The starting design was a 117-residue nanobody that sat against an alphaproteobacterial acyl-CoA synthetase (possibly a single domain of it), mainly through CDR2 and CDR3. Every structure and binding effect described here was computed, not measured.

Target sequence: MAKLHELAKVIRSKNAGALLLTLDIMFDNEEAYRTVFDSGVLSPRKIASLYNLSDNQVEIIAFEVALAIKITIPRHTTAGSPGDSDVYGAQQHAPLLDLEITSG

Starting nanobody: EVQLVESGGGLVQPGGSLRLSCVGSGRVVRVYTMGWYRQAPGQEPEFLARIGTFGRIDYADSVKGRFTISRDLAKSTVYLQMDYLKPEDTAVYYCNAKRPLSDDEAWGQGTQVTVSS

In silico complex, binder last:
């Protein structure tokens, strides 16, 4: 078993407008990308559970040529509003770091 | 809609072998992670083997060395070769297809394997 941050080169978050976040997972080799892609762990249900969302609020897209997976979810706090401690959405990827990637 | 049809089950003596087949509709075997599970009466379903879309293979420890998963993309078929069968391998065996990065999942109807003298 491996944690996601051990397989990925980069895990980061960023605003997609005021209401959405993107979570980017980027790999520097095909084996790591394929391991995560085929694991079944990155699914709308799993992501929704980690971020306290409904399954239909999660979009996951693979960019195979770039060895990358992008997850789009709503922000709980509108970017730039009063009470927003992370205006650029750069600190929202933490729940993904220790996600266990199982082979079975 | 994904359709999976298992075949190859039957009655076999301890120490014997069987090969299960799972035919998937369309491009399922190519674009889904394919797997085999089994369930004995009164038991929870047990993961056995998985072959990913890029060909990565994983086995449960309980069957490693005895079972072999493979696929033939041209025939849209996934196989489970089961060797050195034991009475505790008696169960209904199910083919599973799970789309990567998705919650889409399909199951076959199952095929019975019975290992007894």
């Amino acid at each position: 078993m491996a944690k996601l941050h051990e397989l990925a080169k980069v895990i980061r978050s960023k605003n997609a407008g005021a209401l959405l976040l993107t979570l980017d997972i980027m790999f520097d080799n095909e084996e790591a990308y394929r391991t995560v892609f085929d694991s079944g762990v990155l699914s709308p249900r799993k992501i929704a559970s980690l971020y306290n969302l409904s399954d239909n609020q999660v979009e996951i897209i693979a960019f195979e040529v770039a060895l990358a997976i992008k997850i789009t979810i709503p922000r709980h706090t509108t970017a730039g509003s009063p009470g927003d401690s992370d205006v650029y959405g750069a600190q929202q990827h933490a729940p993904l770091l220790d996600l266990e990637i199982t082979s079975g | 809609e994904v359709q999976l049809v298992e075949s190859g089950g039957g009655l076999v003596q301890p120490g014997g072998s069987l090969r299960l087949s799972c035919v998937g509709s369309g491009r399922v075997v190519r674009v889904y992670t394919m797997g085999w599970y089994r369930q004995a009466p009164g038991q929870e379903p047990e993961f056995l083997a998985r072959i990913g879309t890029f060909g990565r293979i994983d086995y449960a420890d309980s069957v490693k060395g005895r079972f072999t998963i493979s696929r033939d993309l041209a025939k849209s078929t996934v196989y489970l070769q089961m060797d050195y069968l034991k009475p505790e391998d008696t169960a209904v065996y199910y083919c599973n297809a799970k789309r990567p990065l998705s919650d889409d999942e399909a199951w076959g109807q199952g095929t019975q394997v019975t290992v007894s003298s």

Numbering is sequential along each chain, and residues belong to the nanobody unless assigned to the target. CDR2 lay along the target helix bearing R34, F37 and D38, and reached the target's C-terminus. CDR3 met a hydrophobic patch around target F37 and the polar surface near target R45. Each mutant was built on the running best and compared with it.

The first mutant was R50Y+R56S+L101V. In CDR2, R50 had hydrogen-bonded to the backbone of target S103, and R56 to target T35; in CDR3, L101 had packed against target F37, I60, A62 and I69. The predicted effect was strongly negative, and no reliable pose emerged. Shortening L101 may have loosened the hydrophobic packing, although the substitutions could not be separated.

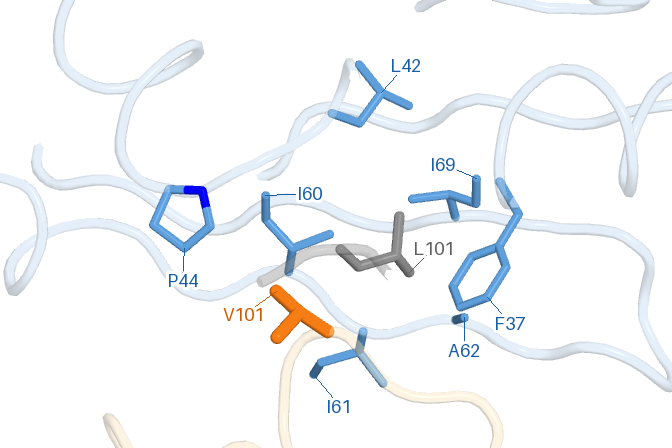
L101V beside target F37, I60, A62 and I69, with the old side chain gray, the new one orange and target residues blue. Dashes in these pictures mark polar contacts in a single prediction; the discussion ignores those that don't recur across predictions.

V31E altered a CDR1 residue that had no stable target contact. It was predicted to be neutral. The glutamate also stayed clear of the target, probably explaining why the added charge was tolerated.

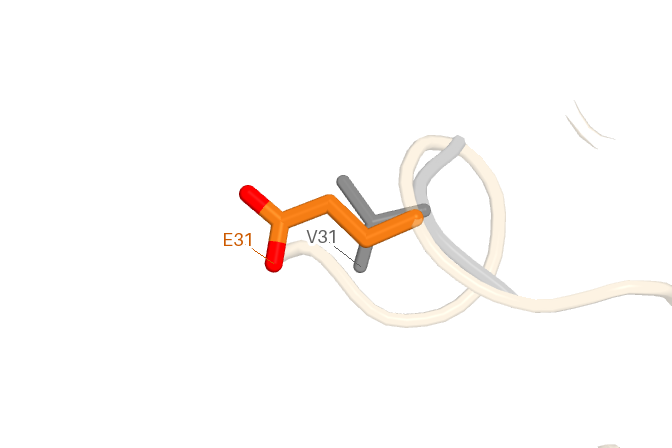
V31E, with no target residue near enough to draw.

R50K+G52Y+R56G replaced both hydrogen-bonding CDR2 arginines and a glycine that grazed target D38. This combination was predicted to be highly deleterious, leaving the binding mode uncertain. Lost hydrogen bonds or crowding by the tyrosine could have been responsible.

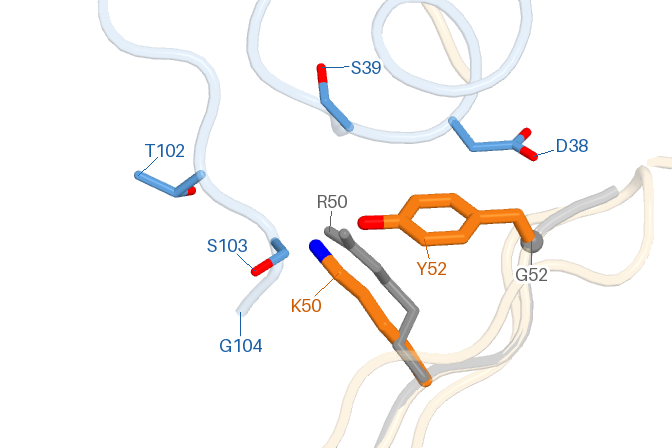
R50K and G52Y overlaid on the earlier pose, near target D38, S103 and G104.

T53N+F54Y+L101N changed the leucine on the hydrophobic patch and two CDR2 residues. T53 had hydrogen-bonded to target D38, as had the backbone of F54, whose ring lay against target Y33, R34, F37 and E64. A large negative effect was predicted, with no dependable pose. A polar amide would plausibly suit the patch poorly, but the CDR2 substitutions may have contributed.

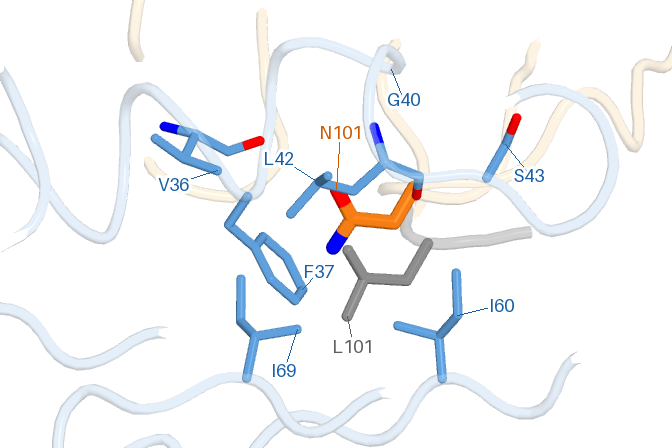
L101N overlaid on the earlier pose, near target F37, I60 and I69.

D103W replaced a CDR3 aspartate that hydrogen-bonded to target S43 and the target R45 backbone, formed a salt bridge with that arginine, and touched target P44. It also lay near the like-charged target D55. The substitution was predicted to be severely deleterious, and the nanobody could not be placed with confidence. A bulky indole presumably could not reproduce the carboxylate's polar interactions.

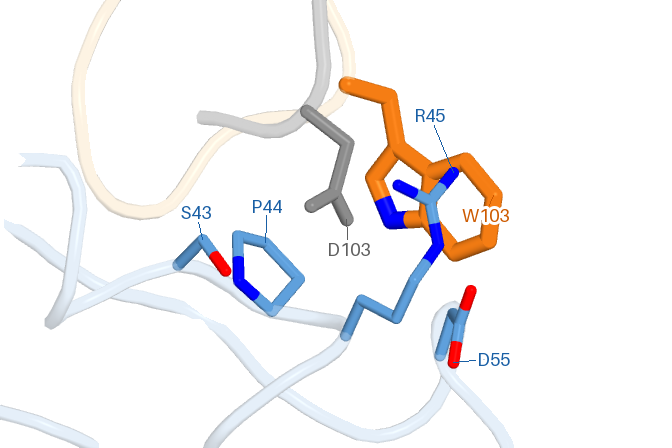
D103W overlaid on the earlier pose, near target S43, P44, R45 and D55.

The neighbouring D104, which had no persistent target contact, was lengthened by D104E. The predicted effect was negligible. E104 likewise made no stable contact. Elsewhere, F54 gained packing on target D38 and R56 lost its hold on target T35, suggesting that the latter interaction was dispensable.

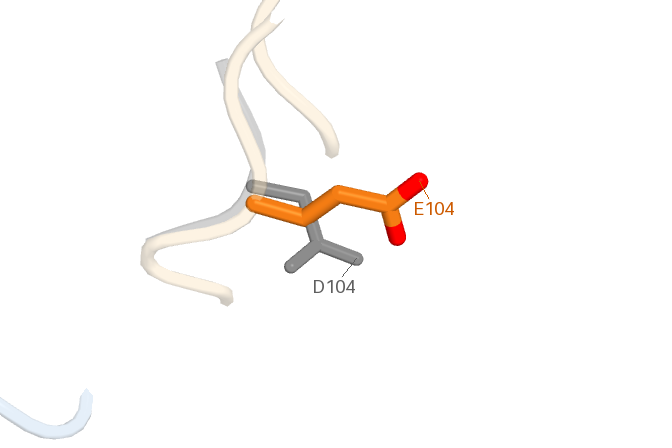
D104E, with no target residue within drawing range.

R56V+P100Y+L101V changed the partner of target T35 and both CDR3 residues resting on target F37. The predicted effect was markedly negative, without a credible pose. Losing the proline may have reshaped the loop, while valine may have underfilled the patch.

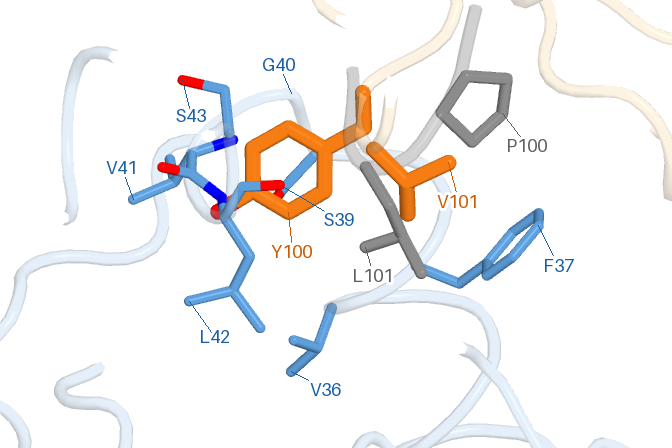
P100Y and L101V overlaid on the earlier pose, near target F37 and L42.

T33V exchanged a hydroxyl for a methyl group at a CDR1 position that only brushed target D38. It was predicted to be strongly beneficial and became the running best. V33 packed against target D38, and T53 now did so too, while packing of F54 on target Y33 and of R56 on target T35 was lost. Valine has nearly the shape of threonine, so it may have fitted more snugly without the cost of burying a hydroxyl.

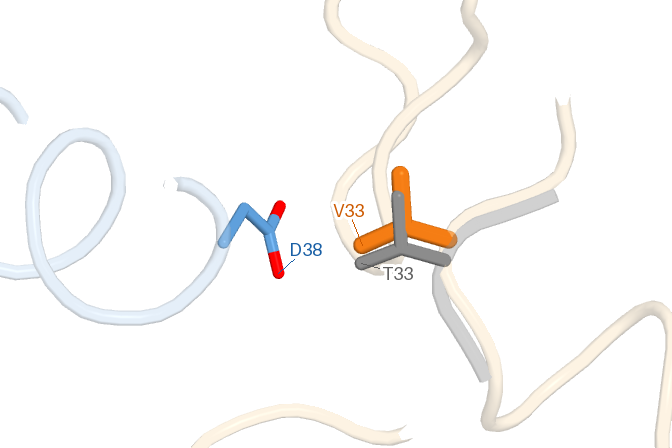
T33V beside target D38.

V31E+R56K+I57L combined substitutions at two positions lacking steady contacts, one each in CDR1 and CDR2, with replacement of the arginine hydrogen-bonded to target T35. The predicted effect was positive, and all three were carried forward alongside V33. K56 only skimmed target T35, E31 and L57 made no stable contacts, and D103 stopped packing on target P44. These contacts did not explain the gain. V31E alone had been neutral in the starting design, but no single substitution could be credited.

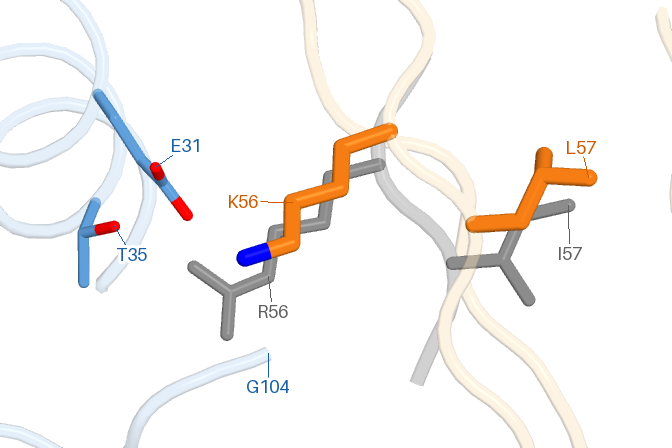
R56K and I57L near target E31, T35 and G104.

P100F replaced the proline lying against target F37. This was predicted to be highly deleterious, and no trustworthy pose remained. Although two aromatic rings can pack well, the site may have needed proline's compactness or its constraint on the backbone.

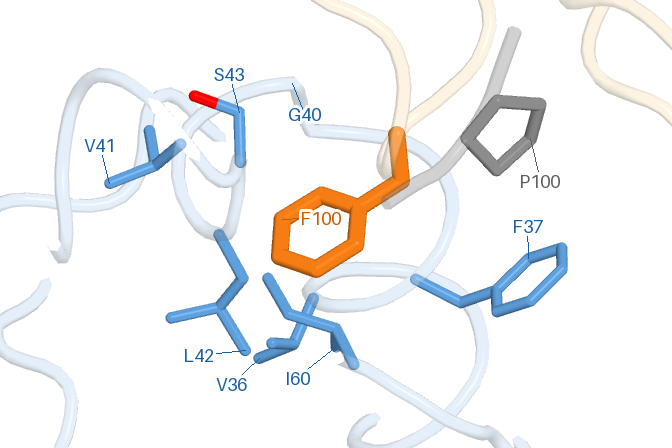
P100F overlaid on the earlier pose, near target F37, L42 and I60.

D58L removed the charge from a CDR2 residue then touching target G104. It was predicted to be neutral and was not retained. L58 lay against target S103 instead, and D103 regained contact with target P44. This edge of the interface appeared to accept either chemistry.

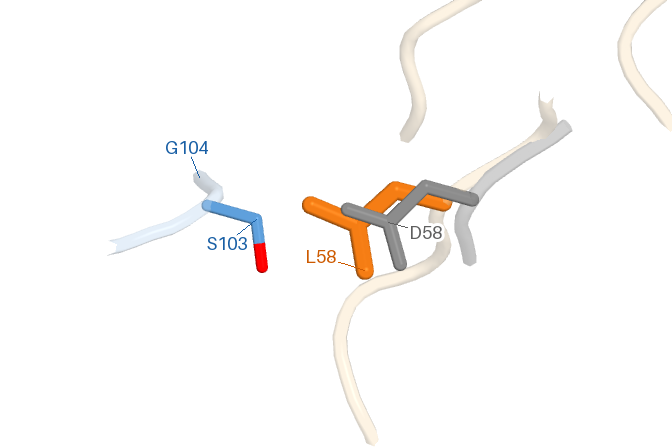
D58L beside target S103 and G104.

V33K introduced a positive charge where valine packed on target D38. The predicted effect was negative. K33 kept that packing and hydrogen-bonded to the backbone of target D38, but formed no salt bridge with it. F54 also gained packing on target D38, and D103 a salt bridge with target R45. The cost of confining and desolvating a long, charged side chain may have outweighed these additions.

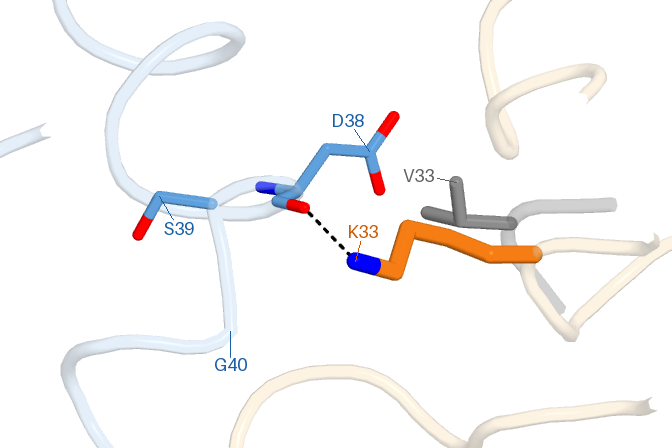
V33K beside target D38, S39 and G40.

F54L+L101E+D103E altered the ring lying on target R34 and F37, the leucine on the hydrophobic patch, and the aspartate bonded to target S43 and R45. The mutant was predicted to be severely deleterious and had no well-defined pose. Burying a charge at position 101 was a plausible cause, though not an isolated one.

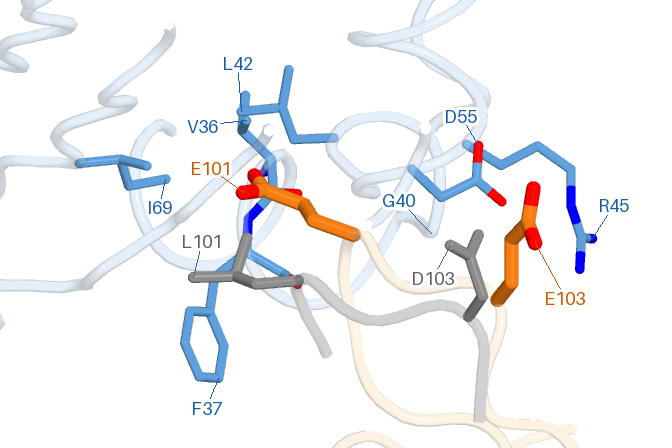
L101E and D103E overlaid on the earlier pose, near target F37, R45, D55 and I69.

V33I+F54K+D103P changed the residues contacting target D38, target R34 and F37, and target S43 and R45, respectively. Its predicted effect was strongly negative, with no secure placement. Lysine may have been repelled by target R34, and proline lacked the aspartate's hydrogen-bonding groups. Isoleucine could not be judged separately.

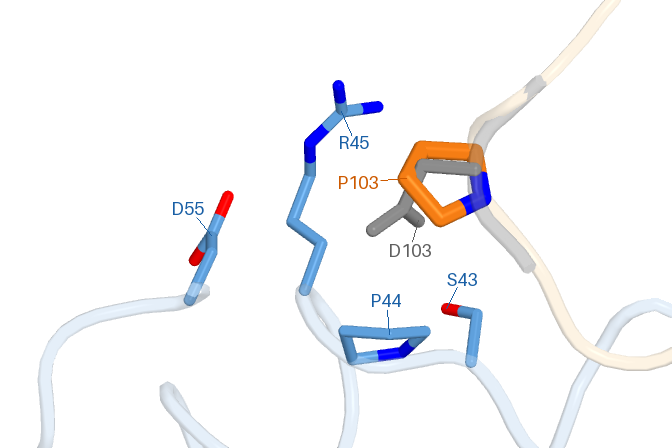
D103P overlaid on the earlier pose, near target S43, P44, R45 and D55.

T53K+P100V+D103S replaced the threonine bonded to target D38, the proline on target F37 and the aspartate beside target R45. A large negative effect was predicted, and the pose was unresolved. Any attraction between lysine and target D38 apparently failed to offset disruption at one or more of these sites.

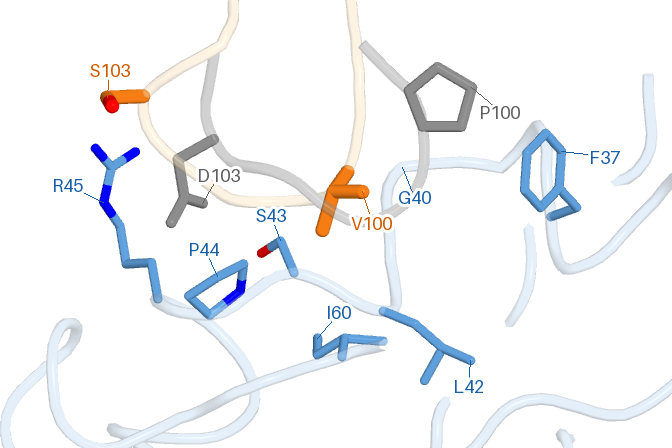
P100V and D103S overlaid on the earlier pose, near target F37, S43 and R45.

L101A trimmed the leucine that spanned target F37, I60, A62 and I69. It was predicted to be strongly deleterious. Alanine reached only target I60, although F54 regained contact with target Y33. The likely reason was an underfilled hydrophobic patch, consistent with the poor predictions for mutants carrying valine, asparagine or glutamate here.

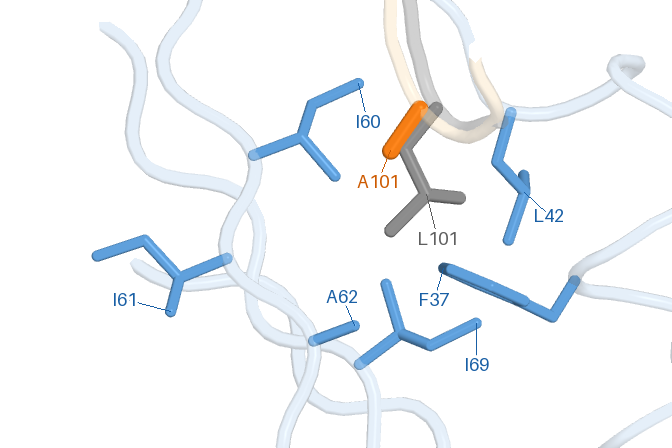
L101A beside target F37, I60, A62 and I69.

The best design overall carried V31E+T33V+R56K+I57L. It had a confidently modelled interface and was predicted to bind far better than the starting nanobody.

Final nanobody: EVQLVESGGGLVQPGGSLRLSCVGSGRVVREYVMGWYRQAPGQEPEFLARIGTFGKLDYADSVKGRFTISRDLAKSTVYLQMDYLKPEDTAVYYCNAKRPLSDDEAWGQGTQVTVSS

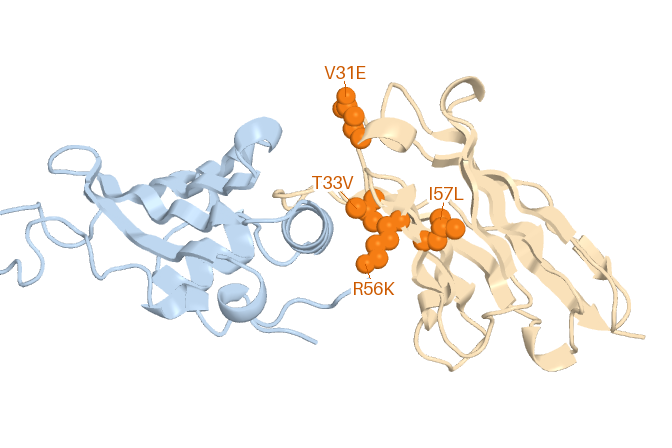
The final complex, with the target pale blue, the nanobody pale orange and side chains differing from the start as orange spheres.

Taken together, the predictions favored a leucine-sized hydrophobe at 101, covering target F37, I60, A62 and I69, with proline at 100 beside it. They favored aspartate at 103, hydrogen-bonded to target S43 and R45, and a compact nonpolar valine at 33 against target D38. T53, bonded to target D38, and F54, packed on target R34 and F37, completed the core, although both were varied only in combinations. Positions 31, 58 and 104 were more permissive, and the hydrogen bond from 56 to target T35 was not required. The predictions argued against shrinking L101, placing bulky aromatics at 100 or 103, and introducing lysine at 33, and less directly against polar side chains on the hydrophobic patch.